# Fitting a helical minibinder to the glycine cleavage H-protein of Aerococcus

The site on this H-protein posed a mixed chemical problem. Its strands presented aliphatic and aromatic side chains, bordered by polar groups and charges of both signs. A binder had to cover the nonpolar surface without burying polar atoms that lacked partners.

Target sequence: MEKVYTDNGLWLTQTADKQVIIGLSKAGQEEFGDISFINYLVDQDLVAGEAFVSIEAEKAVTDILAPLSGKLVGKNEKAEGTPTDLNSDKDNLNWLVAVEPSSAFDPTTFKPEETK

Starting binder: SEIERRLERLKAENKARYLYYRGLANAVRAARAQVGPGSERAAELDRRYRELYQMAIVYFLLYRDVNRELRRRRQ

Structure prediction before any mutation:
Amino acid sequence: MEKVYTDNGLWLTQTADKQVIIGLSKAGQEEFGDISFINYLVDQDLVAGEAFVSIEAEKAVTDILAPLSGKLVGKNEKAEGTPTDLNSDKDNLNWLVAVEPSSAFDPTTFKPEETK
Amino acid sequence: SEIERRLERLKAENKARYLYYRGLANAVRAARAQVGPGSERAAELDRRYRELYQMAIVYFLLYRDVNRELRRRRQ
């Protein structure tokens, strides 16, 4: 599945197993600047509209709100030790979480391309 | 080209590793379903699932990154 995007700087993609991977988009990277610290605020569940991660970056300290609800099945633990990974243009470095969504993922509720 | 052939091999390798770790994670999930909550074995299986699935995520995204580069070169 091609990536879809949020207004708050995230990309999302769905795997064949219906799990959703969420990462930091180019627009988000440009908004925040160089990232020096990441702190995951959740351990088991994401709740849409609630913060799931806090980042400290050049331009801001920001709590990022979850774009959907579901069970957390993965965190990018490498990024906790190497926060600059989140500024990479490689999705394998800039991803944040993987989620089993609580309801069927509908990509049409997200943007098909990044807006600046 | 030589670069495209290398990328095709890397794409296939990353996909194979993704499927391998996904399969292991799914097997652990099946085993977890047979164990009652709150046991030491349940906690171990939950931890093992997270480790395996995190590996699967990384190879899935690497596969996607290589495929995107191949598409870019073929335009």

All structures and binding effects described here were computed, and none was tested by experiment.

The 75-residue binder made most of its contacts through its second helix, while the first reached the target's Asp17 and Glu100. In each round, a script mutated the working design, meaning the best so far, and the variant was compared with it.

## 1. Binder positions 54 and 71

The first round changed glutamine 54 to aspartate and arginine 71 to lysine. Gln54 had rested against the target's Trp95, and Arg71 had formed a salt bridge with its Glu2. The pair was predicted to impair binding severely, leaving no reliable model of the complex. Aspartate may have been poorly suited to an aromatic neighbor with the target's Glu77 nearby.

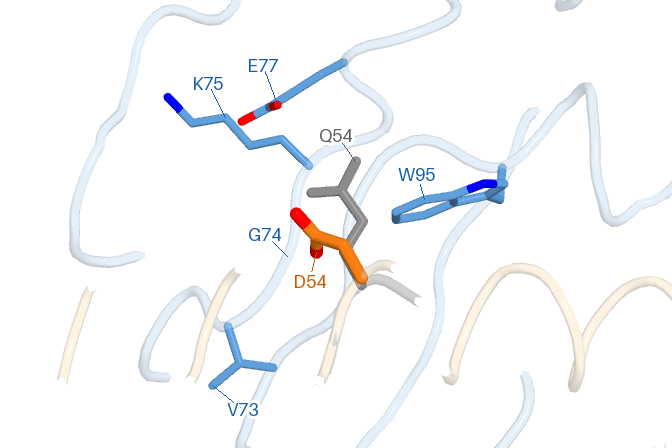
Glutamine 54 to aspartate, overlaid on the earlier pose near target Glu77 and Trp95, with the old side chain gray, the new one orange and target residues blue. Dashes in these pictures mark polar contacts in a single prediction; the discussion ignores those that don't recur across predictions.

## 2. Binder positions 53 and 57

Next came tyrosine 53 to phenylalanine and isoleucine 57 to threonine. Tyr53 had hydrogen-bonded to target Gln19 and touched Val73, while Ile57 had packed against target Ile21, Trp95 and Ala98. The variant was a far poorer predicted binder, and its placement was uncertain. Removing a useful hydroxyl and adding one to a nonpolar patch could each have hurt.

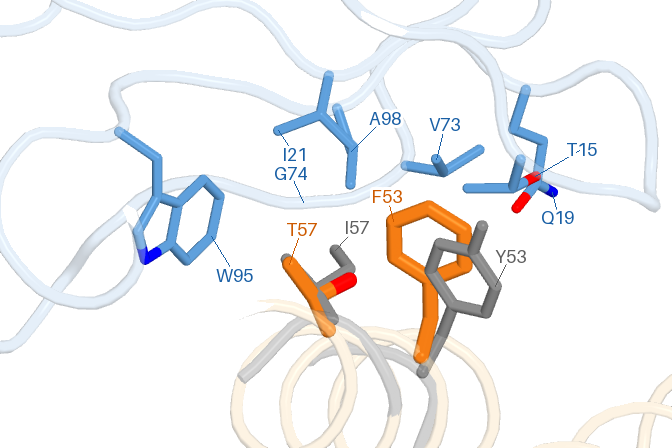
Tyrosine 53 to phenylalanine and isoleucine 57 to threonine, overlaid on the earlier pose near target Gln19, Ile21 and Trp95.

## 3. Binder positions 54 and 57

This round changed glutamine 54 to tyrosine and isoleucine 57 to tyrosine. Both original residues had touched the target's Trp95. Predicted binding fell sharply, and no dependable pose emerged. Two large rings on adjacent helical turns probably crowded the surface.

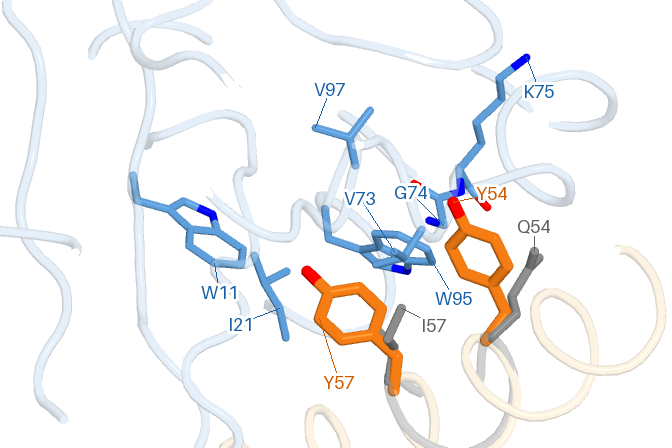
Glutamine 54 to tyrosine and isoleucine 57 to tyrosine, overlaid on the earlier pose near target Ile21, Val73 and Trp95.

## 4. Binder positions 62 and 64

The mutations were leucine 62 to histidine and arginine 64 to tyrosine. Leu62 had leaned on target Asn92, and Arg64 had hydrogen-bonded to target Thr13 and the Met1 backbone. Together they were predicted to impair binding greatly, with the binder's position unresolved. A rigid ring at 64 may have been unable to reach the same partners.

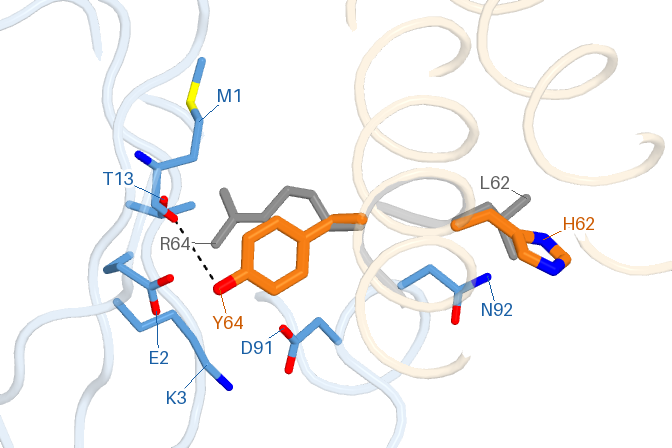
Leucine 62 to histidine and arginine 64 to tyrosine, with target Met1, Thr13 and Asn92.

## 5. Binder position 64

A single mutation, arginine 64 to glutamine, revisited the side chain bonded to target Met1 and Thr13. It gave a far better predicted binder, which became the working design.

Gln64 kept both hydrogen bonds. Elsewhere, binder Arg50 gained a salt bridge to target Glu77, Gln54 bonded to that residue's backbone, and Tyr53 reached target Gly74, while binder Asp65 lost contacts along target residues 90 to 92. The shorter, neutral amide probably satisfied the same partners without placing a charge near the target's Lys3, and may have let the helix settle differently.

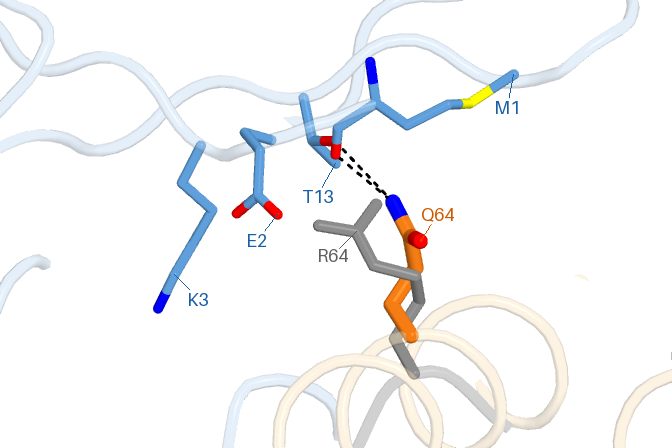
Arginine 64 to glutamine, with target Met1, Lys3 and Thr13.

## 6. Binder positions 61 and 64

The script then tried leucine 61 to glutamate and glutamine 64 to phenylalanine. Leu61 had nestled among target Trp11, Ile21, Asp91, Asn92 and Trp95, and Gln64 had bonded to target Met1 and Thr13. Binding was predicted to suffer badly, and the complex could not be modeled with confidence. Burying a carboxylate beside Asp91 was a likely penalty, and phenylalanine could not replace the amide's hydrogen bonds.

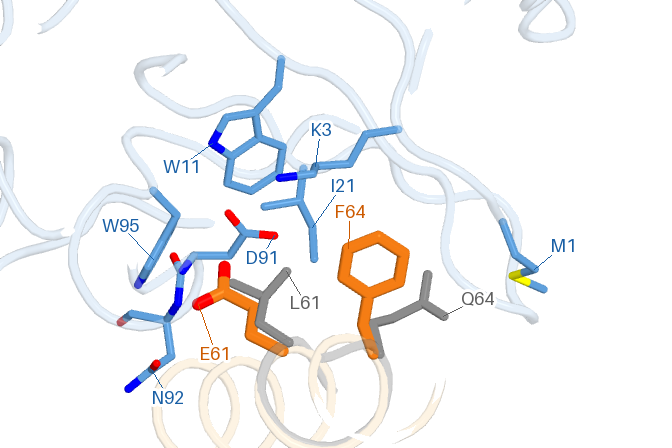
Leucine 61 to glutamate and glutamine 64 to phenylalanine, overlaid on the earlier pose near target Met1, Trp11, Ile21 and Trp95.

## 7. Binder positions 64 and 71

Changing glutamine 64 to lysine and arginine 71 to glutamate altered the partners of target Met1, Thr13 and Glu2. The result was a much poorer predicted binder. Lys64 held the Met1 backbone but lost Thr13, Glu71 faced the like-charged Glu2, and binder Gln54 lost its bonds to target Glu77. Both the restored positive charge and the new repulsion may have contributed.

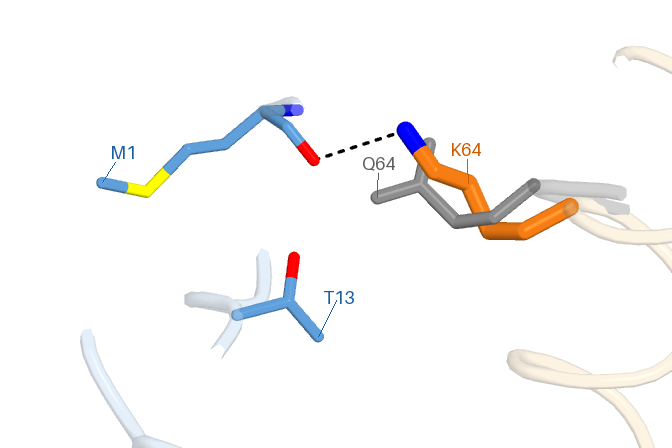
Glutamine 64 to lysine, with target Met1 and Thr13.

## 8. Binder position 25

The mutation alanine 25 to lysine affected a first-helix residue with no persistent target contact. It was predicted to impair binding. The lysine found no partner either, and binder Tyr53 slipped off target Gly74, but the contacts offered no clear explanation.

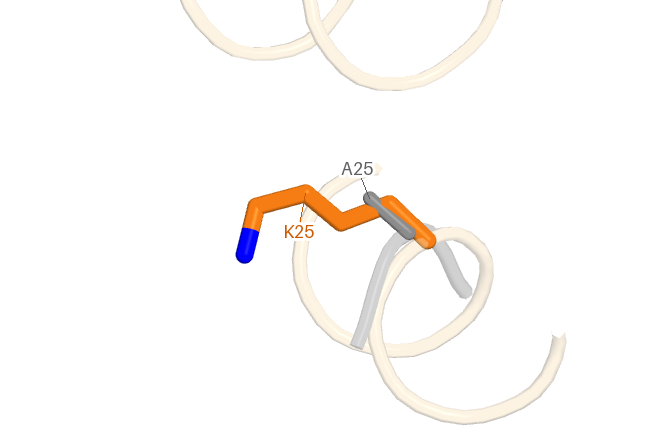
Alanine 25 to lysine, with no target residue near enough to be drawn.

## 9. Binder positions 22 and 60

This round combined arginine 22 to leucine with phenylalanine 60 to leucine. Arg22 had lain against target Asp17, and Phe60 had covered target Thr15 and Ile21. The variant was a markedly poorer predicted binder. Leu22 only grazed Asp17, Leu60 kept Thr15 but lost Ile21, and binder Gln64 lost its hydrogen bonds. Leucine was perhaps too small to span the surface beneath the ring.

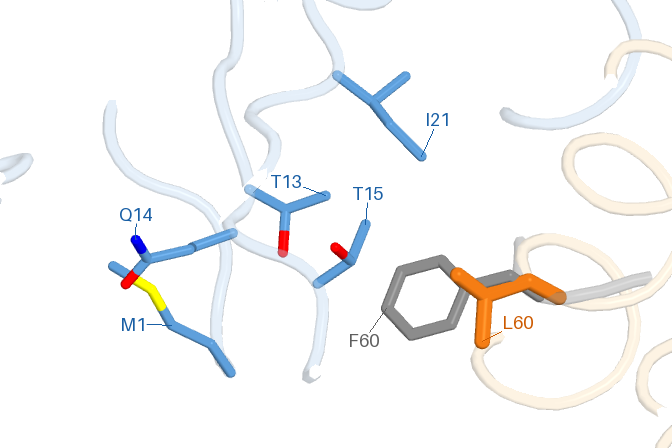
Phenylalanine 60 to leucine, with target Thr13, Thr15 and Ile21.

## 10. Binder position 50

Next, arginine 50 to histidine replaced the salt-bridge partner of target Glu77. The change was predicted to impair binding. His50 lost the bridge and merely brushed target Val73, suggesting that this edge suited a longer, positively charged side chain.

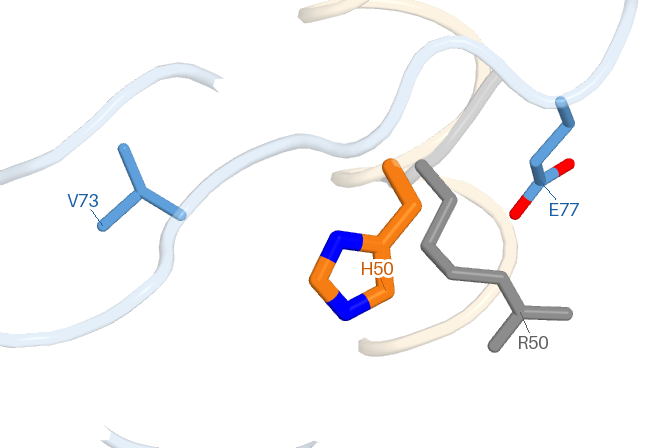
Arginine 50 to histidine, with target Val73 and Glu77.

## 11. Binder positions 54 and 60

Here glutamine 54 to aspartate accompanied phenylalanine 60 to tyrosine. Gln54 had bonded to target Glu77 and touched Trp95, while Phe60 had rested on target Thr15 and Ile21. The pair gave a far poorer predicted binder without a trustworthy pose. Aspartate probably repelled Glu77, and the added hydroxyl's effect could not be separated.

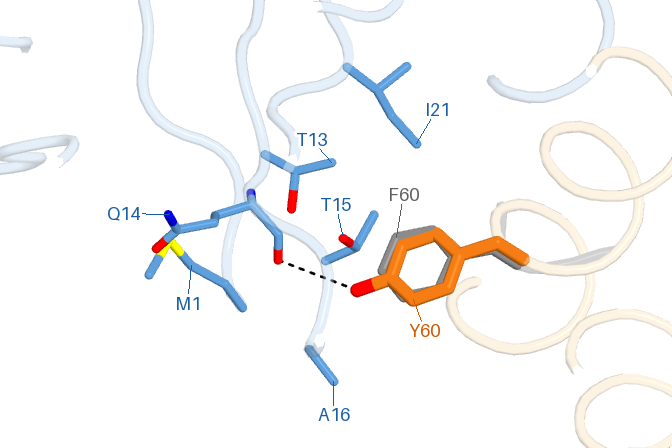
Phenylalanine 60 to tyrosine, with target Thr15, Ala16 and Ile21.

## 12. Binder positions 54 and 62

The next mutations were glutamine 54 to arginine, beside target Glu77 and Trp95, and leucine 62 to lysine, against target Asn92. They were predicted to impair binding. Arg54 formed a salt bridge with Glu77 and Lys62 still touched Asn92, but binder Arg50 lost its own bridge to Glu77. The new arginine may simply have taken an existing partner while sacrificing glutamine's backbone bond.

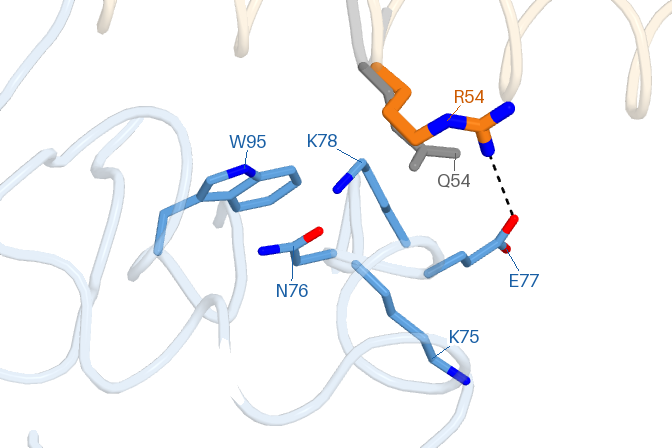
Glutamine 54 to arginine, with target Glu77 and Trp95.

## 13. Binder positions 15 and 57

This round made lysine 15 to arginine and isoleucine 57 to valine. Lys15 had no lasting target contact, whereas Ile57 had touched target Ile21, Trp95 and Ala98. The variant was a better predicted binder and became the working design.

Arg15 remained out of contact, and Val57 kept Ile21 and Trp95 but released Ala98. Binder Tyr18 and Tyr53 gained hydrogen bonds to target Asp17, and binder Tyr49 reached target Val73. Tyr53 gave up target Gln19's hydrogen bond and Gly74, and Arg50 lost its bridge. A smaller nonpolar residue may have allowed the helix to reseat, although neither mutation was tested alone.

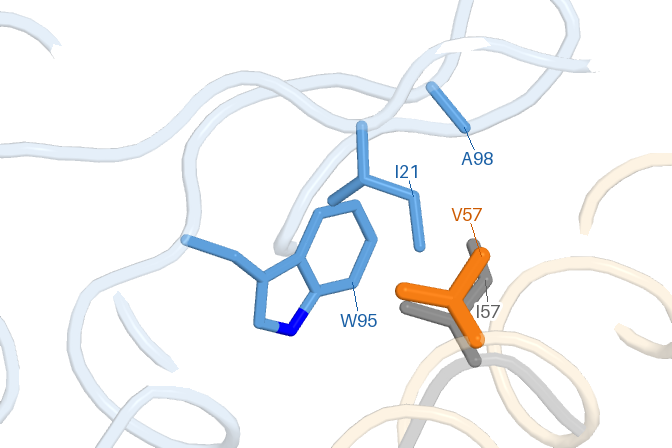
Isoleucine 57 to valine, with target Ile21, Trp95 and Ala98.

## 14. Binder position 71

The mutation arginine 71 to lysine returned by itself, at the salt bridge with target Glu2. Predicted binding was essentially unchanged, and the working design was retained. Lys71 scarcely reached Glu2, so the bridge appeared dispensable. That made Asp54 the likelier cause of the loss in round 1, albeit in a different background.

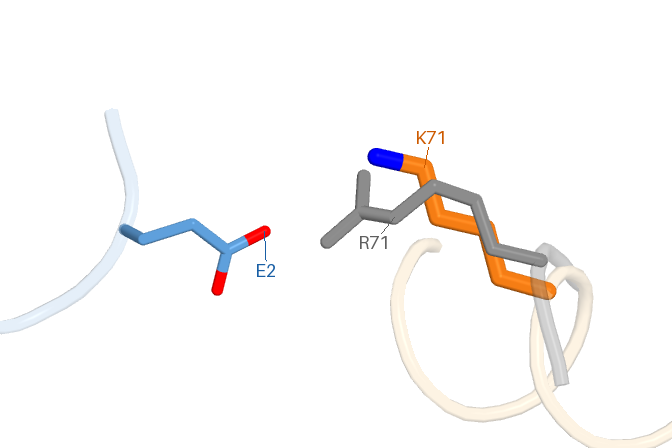
Arginine 71 to lysine, with target Glu2.

## 15. Binder positions 18 and 54

The script paired tyrosine 18 to arginine with glutamine 54 to arginine. Tyr18 had bonded to target Asp17, and Gln54 had packed on target Glu77 and Trp95. Binding was predicted to be strongly impaired. Binder Arg18 and Arg22 both formed salt bridges with Asp17, while Arg54 lay against target Lys78 and Trp95. Binder Arg29 and Tyr49 lost target Glu100 and Val73, respectively. The new ion pairs apparently could not offset the disturbed fit or the positive charge beside Lys78.

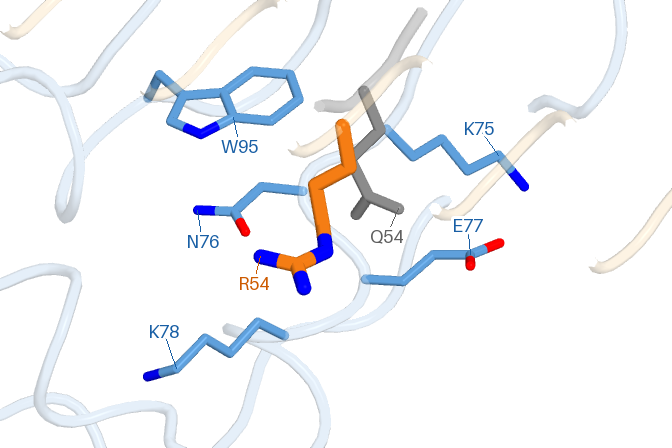
Glutamine 54 to arginine, with target Glu77, Lys78 and Trp95.

## 16. Binder positions 57 and 60

This round introduced valine 57 to methionine and phenylalanine 60 to glutamate. The original residues had shared target Ile21, with Val57 also touching Trp95 and Phe60 touching Thr15. The variant was a far poorer predicted binder. Met57 preserved its contacts, but Glu60 lost Ile21, and binder Tyr49 and Tyr53 let go of target Val73 and Asp17, respectively. A charge over nonpolar surface was a plausible cause, as was methionine's extra length.

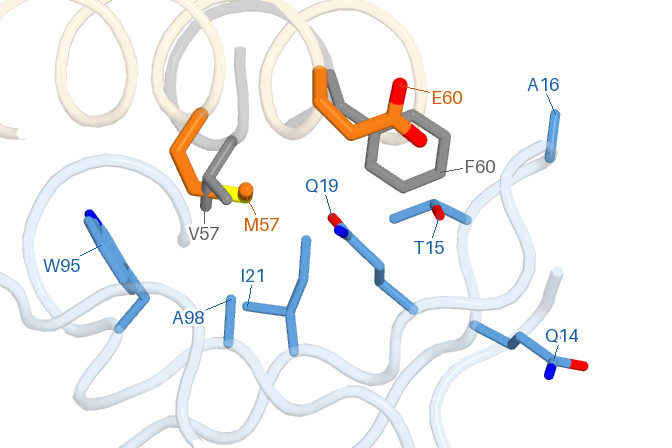
Valine 57 to methionine and phenylalanine 60 to glutamate, with target Thr15, Ile21 and Trp95.

## 17. Binder positions 29 and 64

The mutations were arginine 29 to aspartate and glutamine 64 to phenylalanine. Arg29 had paired with target Glu100 near Lys71, while Gln64 only lightly touched target Met1 and Thr13 in this working design. A large drop in binding was predicted. Asp29 made no stable contact, and Phe64 packed along target Met1, Glu2 and Lys3. That packing seemingly did not compensate for the lost salt bridge, and the ring may itself have displaced the helix.

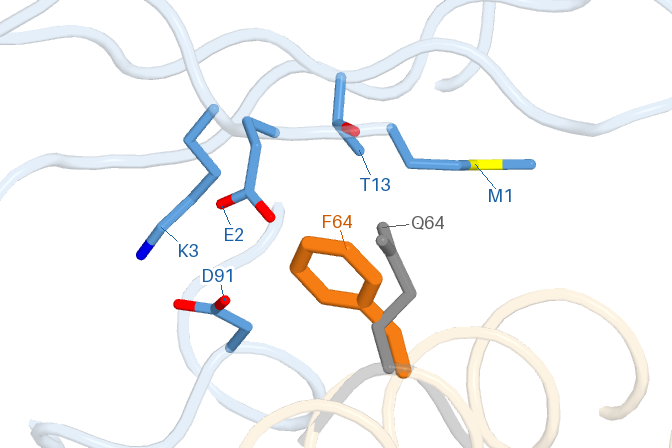
Glutamine 64 to phenylalanine, with target Met1, Glu2 and Lys3.

## 18. Binder positions 53 and 60

Next were tyrosine 53 to aspartate and phenylalanine 60 to glutamine. Tyr53 had bonded to target Asp17 and covered Gln19, Val73 and Ala98, and Phe60 had covered target Thr15 and Ile21. This made a much poorer predicted binder with no settled placement. Losing both rings probably stripped away much of the packing, and Asp53 may have repelled Asp17.

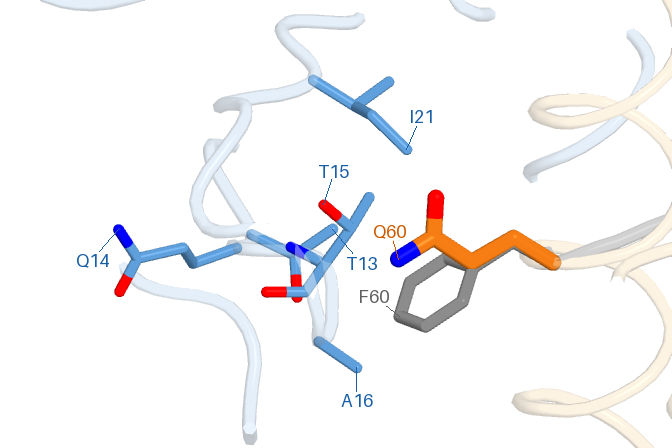
Phenylalanine 60 to glutamine, overlaid on the earlier pose near target Thr15 and Ile21.

## 19. Binder positions 22 and 62

This round changed arginine 22 to valine and leucine 62 to isoleucine, residues that had rested on target Asp17 and Asn92, respectively. The pair was predicted to improve binding and was carried forward.

Both replacements kept those contacts. Binder Tyr18 additionally packed on target Ala16 and bonded to the backbone of Ala16 and Asp17. The compact valine may have made room for this approach, though credit could not be divided between the mutations. Arginine's dispensability at 22 also pointed toward Leu60 as the problem in round 9.

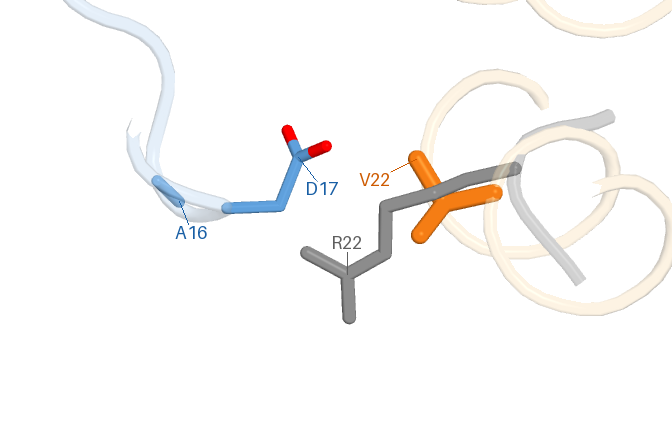
Arginine 22 to valine, with target Ala16 and Asp17.

## The resulting design

The best design came from round 19: SEIERRLERLKAENRARYLYYVGLANAVRAARAQVGPGSERAAELDRRYRELYQMAVVYFLIYQDVNRELRRRRQ

It carried lysine 15 to arginine, arginine 22 to valine, isoleucine 57 to valine, leucine 62 to isoleucine and arginine 64 to glutamine. It was a far better predicted binder than the starting design, with a confidently modeled interface.

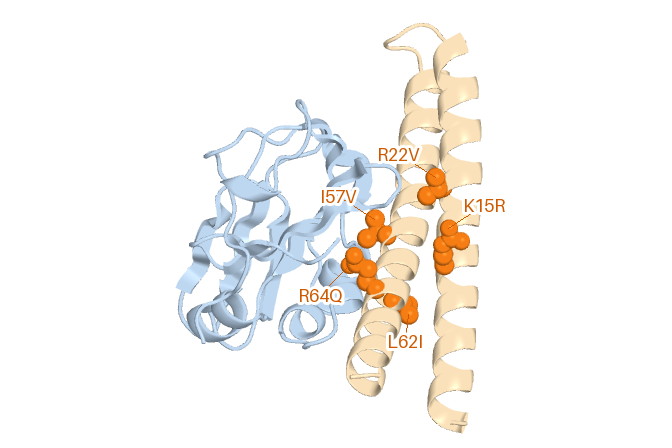
The whole final complex, with the target pale blue, the binder pale orange and side chains that differ from the start as orange spheres.

## What the predictions favored

At the center, the predictions favored nonpolar binder residues around the target's Ile21 and Trp95: compact valine at 57, phenylalanine at 60 and leucine at 61. Variants with polar or charged residues there, or longer ones at 57, all fared poorly, though each carried a second mutation.

Around that core, neutral hydrogen-bonding residues were preferred. Binder Gln64, facing target Met1 and Thr13, gave the clearest isolated gain. Binder Gln54 lay against target Trp95 and finally bonded to the Lys75 backbone. Binder Tyr18 and Tyr53 combined packing with hydrogen bonds to the target's Thr15-to-Asp17 segment, and binder Val22 and Ile62 suited the flanks.

At the rim, the models supported keeping binder Arg50, which ended up paired with target Asp43, and tentatively Arg29, opposite target Glu100. The salt bridge from binder position 71 mattered little. The predictions argued against charged or aromatic residues at binder positions 54 and 64, lysine at 25, and trading a well-fitted neutral side chain for an extra salt bridge.